Engineer: The target is a DUF2293 domain-containing protein from Salinarimonadaceae: MADMATRKTGKAQRIRAAGAPAASAGGRRERLDEALDHLAPRLPRFEREAIIDHALDSPGLSTADPGNAAWLAMVAYIRHVFTDYDALLADGFDQDAARFFVIDEINDYLAEWGARRRVEGSE

The starting design is a 64-residue minibinder: MERLRRAAEYLLRKVASSEPKAAHSYLEQLDRLAGDNPELRRFAEEWLRENGIDPEDVARRAAW

A model of the two together, with the target as the first chain:
């Protein structure tokens, strides 16, 4: 366990959502972009585009309220790209535990990106 | 250490609130988290004792 937090930096695992077609953006991409501007004003451009693509392509997020979808997509992006979450799962921790263990790291990125909202509990 | 203690306490609470198979899985996860950290192992052992949880009993029940 002690080695888990130091093994992974996240950048090499950036997730690129399958390209969202323009047809899926009947205003929704713009609403997601607006939501992210409010949620995380200093969100870098590269991450912003990846997060929006994920929100548009994910079945659970593509029909959700754009504000909720943007938030959940941003949190998921940080979790998979910038934390050891996937390595924790590979080491035998269940999903709820792994999510809880990386909360502080996620919140550090959220703070750096200007977000006031934080992840709490197992989310 | 504060982060590790919070993580251990999370797992301990899951052991206390779970059915035997899940509780046993959380005990295994707790063992992985603690590794060879004696302070964390002592914390976990004391917590389990204070809450009346015997890891061997959990393992036995989980085998059913």
């Amino acid at each position: 366990m002690a080695d888990m937090a130091t093994r992974k930096t996240g950048k090499a695992q950036r997730i690129r959502a399958a390209g969202a077609p323009a047809a899926s953006a009947g205003g929704r991409r713009e609403r997601l972009d607006e939501a992210l501007d409010h949620l995380a004003p200093r969100l870098p451009r590269f991450e912003r585009e990846a997060i929006i693509d994920h929100a548009l392509d994910s079945p659970g997020l593509s029909t959700a309220d754009p504000g909720n979808a943007a938030w959940l997509a941003m949190v998921a992006y940080i979790r998979h790209v910038f934390t050891d979450y996937d390595a924790l799962l590979a080491d035998g921790f269940d999903q709820d535990a792994a999510r809880f263990f990386v909360i502080d790291e996620i919140n550090d990125y959220l703070a750096e990106w200007g977000a006031r909202r934080r992840v709490e509990g197992s989310e | 250490m504060e982060r590790l203690r919070r993580a251990a306490e999370y797992l301990l609470r899951k052991v206390a609130s779970s059915e035997p198979k899940a509780a046993h899985s959380y005990l295994e996860q707790l063992d992985r988290l603690a590794g060879d950290n004696p302070e964390l192992r002592r914390f976990a052992e004391e917590w389990l004792r204070e809450n009346g949880i015997d890891p061997e009993d959990v393992a036995r029940r989980a085998a059913w």

Where do they meet?

Analyst: All structures and binding changes here are predictions, not measurements. The site spans target residues D91 to D104, where acidic side chains surround F93, F100 and F101. Binder helix 1 lies against the target's helical A97, F100, F101 and D104, while helix 2 meets D91 and the loop carrying F93 and D94.

Engineer: How does Y26H/E39D/W47F fare? Binder Y26 hydrogen-bonds to target D94, while E39 and W47, in helix 3, make no lasting contact.

Analyst: It underperforms the starting design in silico and has no reliable placement. Histidine may be too short to reach D94, though the helix 3 mutations could also matter.

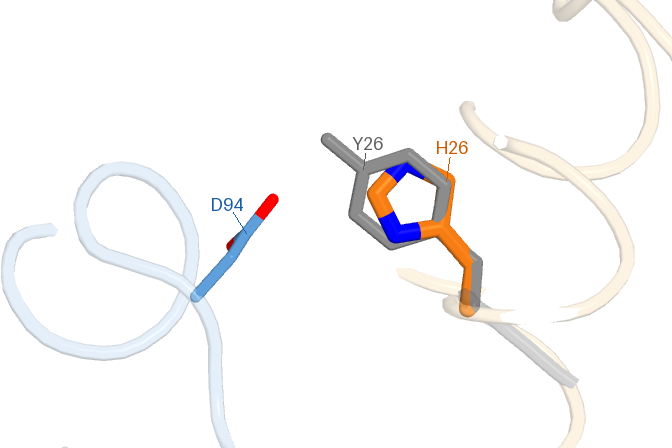
Y26H overlaid on the earlier pose near target D94, with the old side chain gray, the new one orange and target residues blue. Throughout, dashed lines are the polar contacts of just the one model drawn; the text follows the consensus of the predictions, so the two can differ.

Engineer: What about Y10F? In helix 1, Y10 rests against target A97 and F100.

Analyst: This variant far outperforms the start in silico and becomes the parent sequence. F10 keeps both contacts and adds target D96, which also forms a salt bridge with binder K14. Removing the hydroxyl probably lets the ring settle in without burying a polar group.

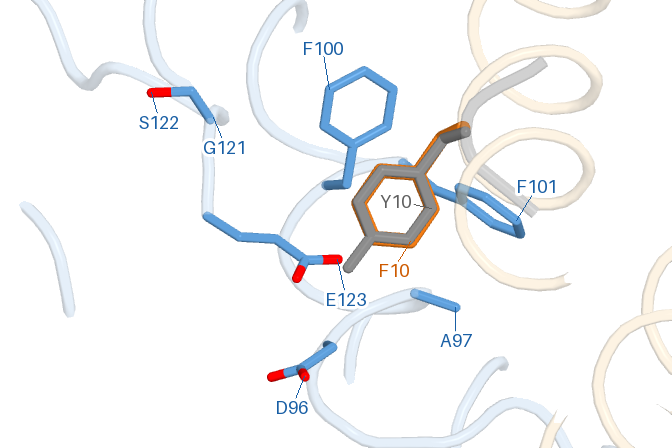
Y10F among target D96, A97, F100 and F101.

Engineer: And R6F/F10I/Q29F? Besides replacing that ring, it changes R6, which pairs with target D104, and Q29, which touches target F93 and hydrogen-bonds to the D94 backbone.

Analyst: In silico it heavily underperforms the parent sequence, with no dependable pose. Phenylalanine can reproduce neither polar interaction, but the three effects can't be separated.

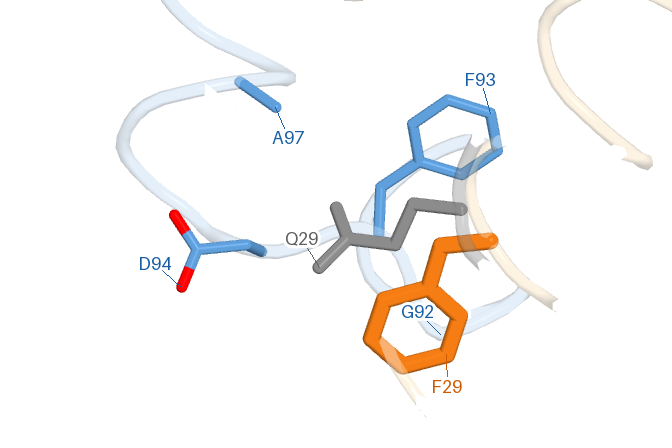
Q29F beside target G92, F93, D94 and A97.

Engineer: L33, in helix 2, leans on target F93. What does L33V do?

Analyst: It underperforms by a wide margin in silico, and the binder's placement becomes uncertain. Valine is shorter and less suited to helices, so it may fail to reach F93 or unsettle helix 2.

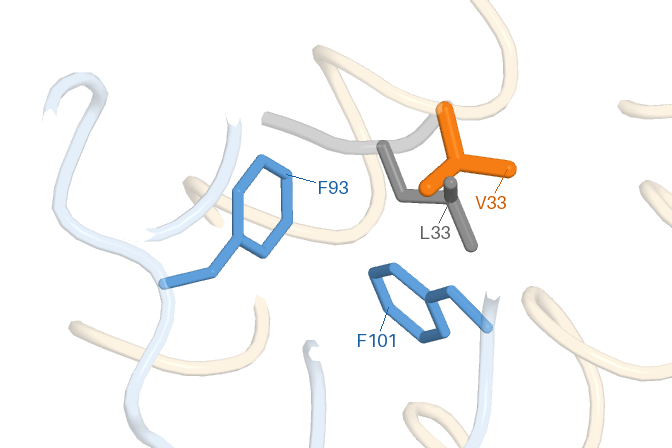
L33V near target F93 and F101.

Engineer: Take A7R/Y26H/Q29Y. A7 sits against target F101, while Y26 and Q29 both hydrogen-bond to target D94.

Analyst: That variant greatly underperforms in silico. No trustworthy arrangement emerges, perhaps because both partners of D94 change together, although A7R may contribute.

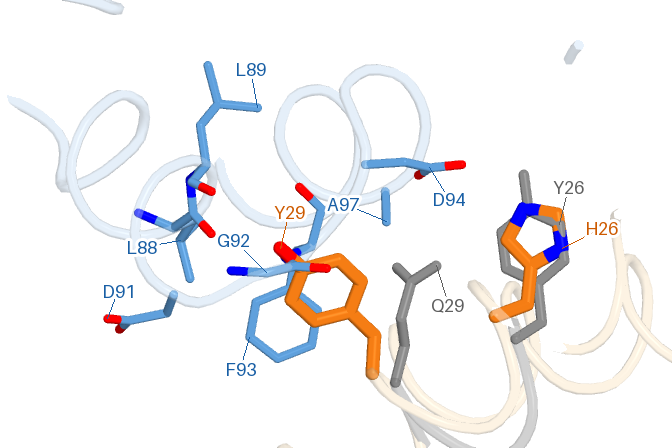
Q29Y and Y26H overlaid on the earlier pose, near target D91, G92, F93 and D94.

Engineer: How about A7R/F10Y/F43R? A7 touches target F101, F10 touches target D96, A97 and F100, and F43 in helix 3 has no steady target partner.

Analyst: It underperforms in silico. R7 lies against F101, hydrogen-bonds to its backbone and pairs with target E105, but Y10 and K14 both lose D96. The restored hydroxyl plausibly outweighs arginine's gains, though F43R could also disturb the fold.

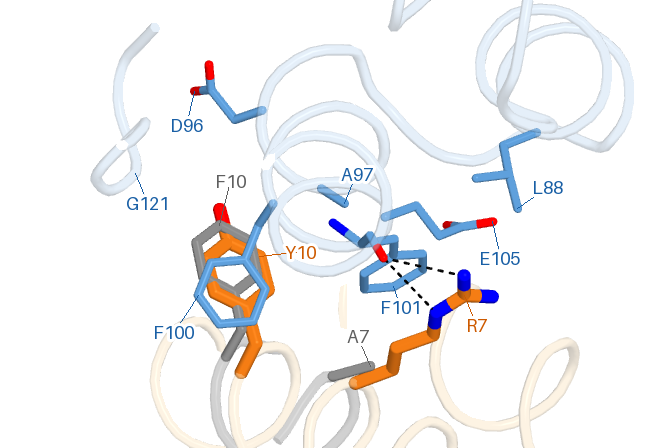
F10Y and A7R with target D96, A97, F100, F101 and E105.

Engineer: In the parent sequence, R3 pairs with target D108 and A7 meets F101. R32 touches target D91 and F93 and hydrogen-bonds to the D91 backbone. What of R3A/A7D/R32W?

Analyst: It underperforms severely in silico, without a credible pose. Removing two positive charges and adding a negative one probably suits this acidic surface poorly.

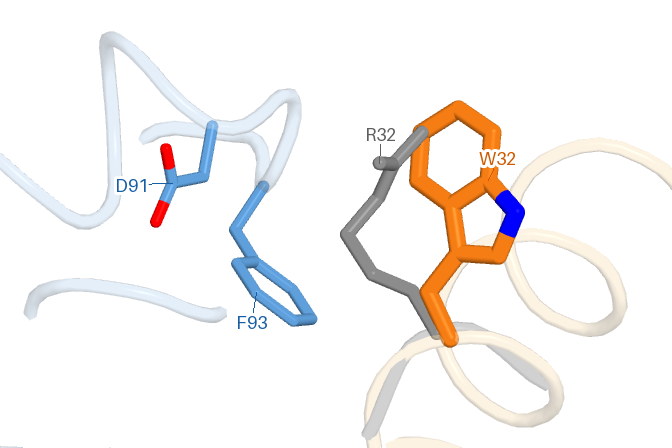
R32W overlaid on the earlier pose beside target D91 and F93.

Engineer: And K14A? That helix 1 lysine forms the salt bridge with target D96.

Analyst: The variant far underperforms the parent sequence in silico and can't be placed reliably. This suggests the charge pair is an important anchor, although the starting design docks without it.

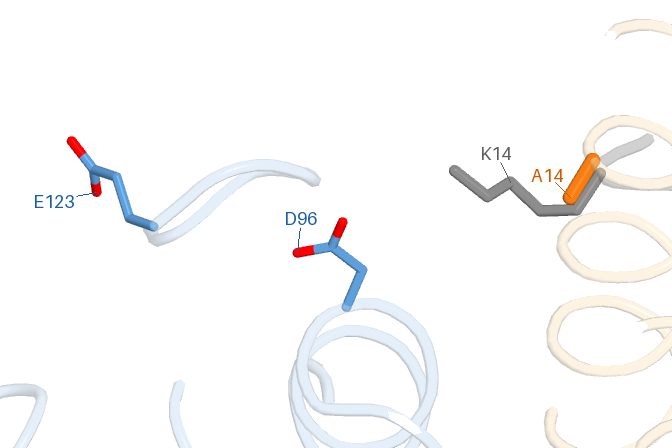
K14A near target D96 and E123.

Engineer: What happens with F10H, at the ring lying on target D96, A97 and F100?

Analyst: In silico it underperforms sharply, leaving the pose unresolved. Histidine and tyrosine are both more polar than phenylalanine, so this spot seems to prefer a nonpolar ring.

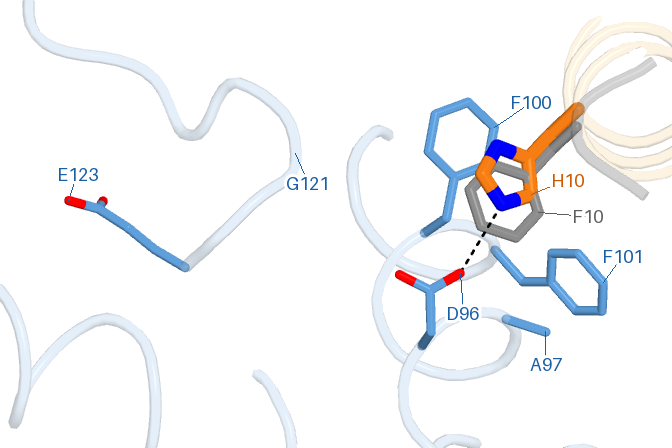
F10H among target D96, A97, F100 and F101.

Engineer: Consider R6L/Y26V/L33K. The old residues contact target D104, D94 and F93, respectively.

Analyst: It greatly underperforms in silico, with no convincing placement. Leucine and valine can't supply the salt bridge and hydrogen bond, and lysine brings charge to a hydrophobic contact. Any of these might be responsible.

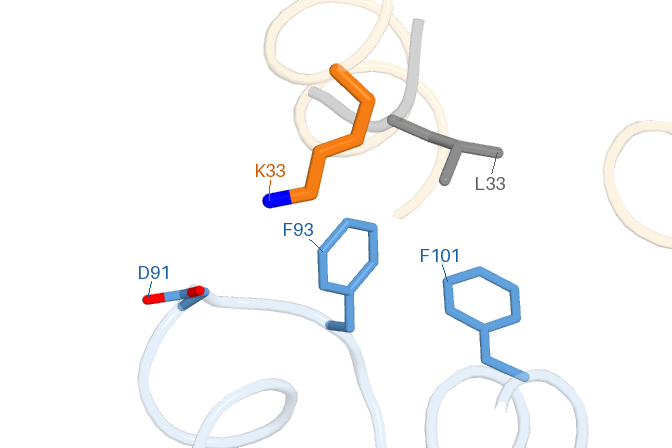
L33K overlaid on the earlier pose near target D91, F93 and F101.

Engineer: What about R3K/A7F/W64Q? R3 pairs with target D108, A7 touches target F101, and the terminal W64 has no steady contact.

Analyst: It outperforms the parent sequence in silico and replaces it, so these mutations join Y10F. F7 reaches both F100 and F101 on the target, while K3 and Q64 make no lasting contact. Broader aromatic packing is the likely benefit, though this variant doesn't isolate it.

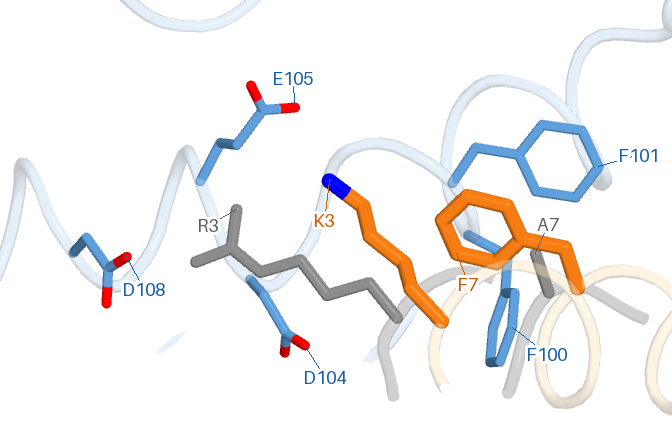
A7F and R3K with target F100, F101, D104, E105 and D108.

Engineer: And F10Y/Q29H/L33Y? F10 covers target D96, A97 and F100, Q29 holds target F93 and D94, and L33 also meets F93.

Analyst: Against the new parent sequence, it underperforms heavily in silico and lacks a reliable pose. Tyrosine is already disfavored at position 10, and two new rings may crowd the target loop.

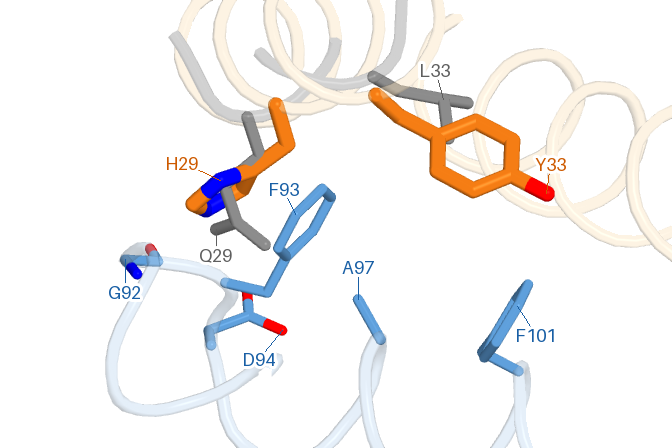
Q29H and L33Y around target G92, F93, D94 and F101.

Engineer: Y26 both touches and hydrogen-bonds to target D94. How does Y26E do?

Analyst: It underperforms by a large margin in silico. E26 puts a negative charge beside D94, so repulsion is the likely cause. Contacts also change elsewhere: binder F7 trades target F100 for F93, L11 loses target F101, and K3 picks up target F101 and E105.

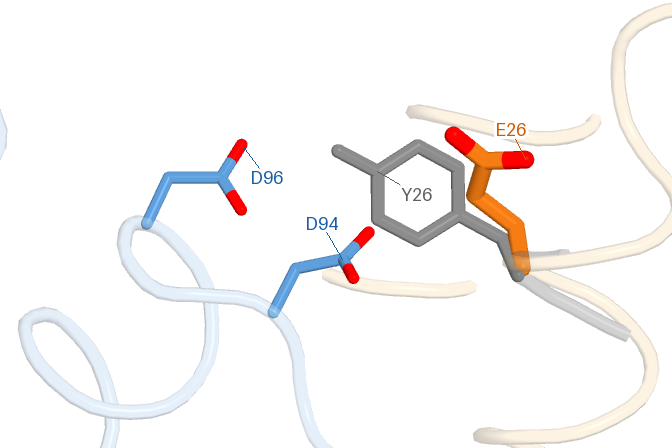
Y26E beside target D94 and D96.

Engineer: What does F7V do, given that F7 spans target F100 and F101?

Analyst: The variant underperforms in silico. V7 still touches both rings, but binder L11 loses F101. K3 gains packing and a backbone hydrogen bond with F101, plus a salt bridge to target E105, without making up the difference. Phenylalanine probably fills this space better than valine.

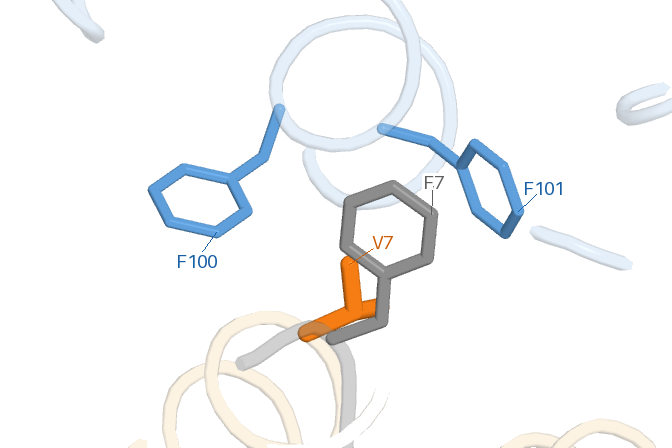
F7V against target F100 and F101.

Engineer: Take L11V/Y26K/L33W. Those positions contact target F101, D94 and F93, in that order.

Analyst: It far underperforms in silico, and the binder shifts. V11, W33 and F7 gather on F93, K3 and L4 meet F101, and K26 only grazes D94. Q29 lets go of D94, and F7 leaves target F100. Tryptophan's bulk may force the move, but the other mutations could share the blame.

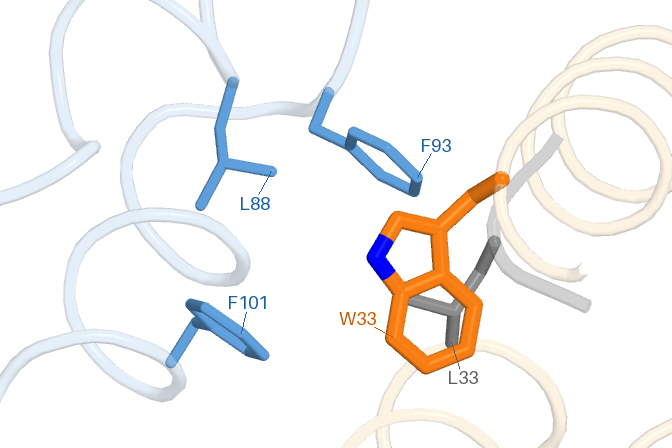
L33W near target L88, F93 and F101, with the old binder overlaid on the new pose.

Engineer: How about Q29M/R32K/L33H? All three touch target F93, and Q29 and R32 hydrogen-bond to the target backbone at D94 and D91.

Analyst: In silico it underperforms severely, with no settled arrangement. Methionine can't donate glutamine's hydrogen bond, lysine has less reach than arginine, and histidine is more polar than leucine, so the hold on the loop probably suffers.

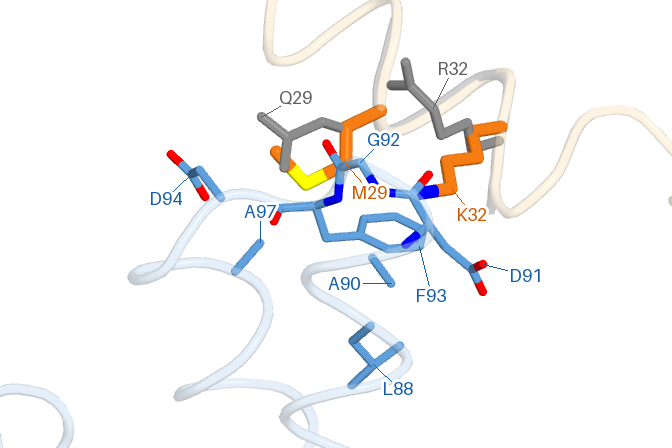
Q29M and R32K overlaid on the earlier pose beside target D91, G92, F93 and D94.

Engineer: And R6E/F7R/D57E? R6 pairs with target D104, F7 covers target F100 and F101, and D57 in helix 4 has no steady contact.

Analyst: It roughly matches the parent sequence in silico and isn't carried forward. E6 sits near the like-charged D104, while R7 lies against F101 and hydrogen-bonds to its backbone. Arginine may compensate, or the D104 salt bridge may matter little; the contacts don't settle it.

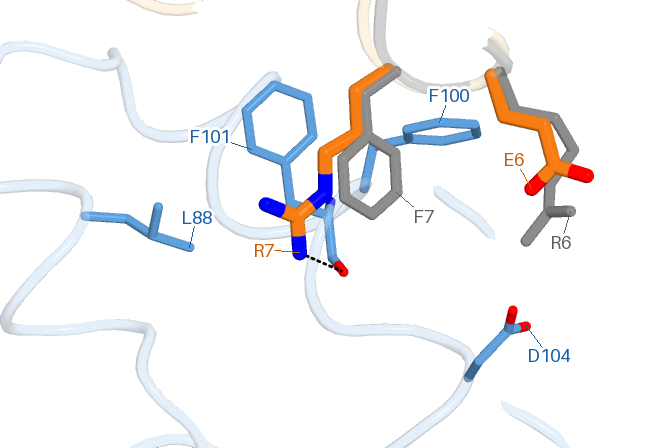
F7R and R6E with target F100, F101 and D104.

Engineer: Which design ranks highest overall?

Analyst: R3K/A7F/Y10F/W64Q, which far outperforms the start in silico and has a confidently predicted interface: MEKLRRFAEFLLRKVASSEPKAAHSYLEQLDRLAGDNPELRRFAEEWLRENGIDPEDVARRAAQ

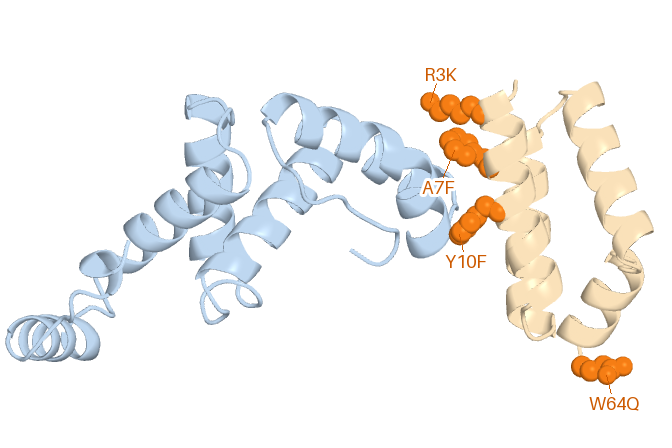
The whole final complex, with the target pale blue, the binder pale orange and side chains that differ from the start as orange spheres.

Engineer: So what does this target want from a binder?

Analyst: On helix 1, the predictions favor phenylalanines at 7 and 10, with L11, covering target A97, F100 and F101, and lysine at 14 to pair with target D96. Positions 6 and 7 appear to allow some variation.

On helix 2, they favor tyrosine at 26 to hydrogen-bond with target D94, and leucine at 33 against target F93. Q29 and R32 donate hydrogen bonds to the target backbone, though they are only ever changed alongside other residues.

The predictions argue against polar rings at 10, valine at 7 or 33, removing the lysine at 14, and placing a negative charge at 26.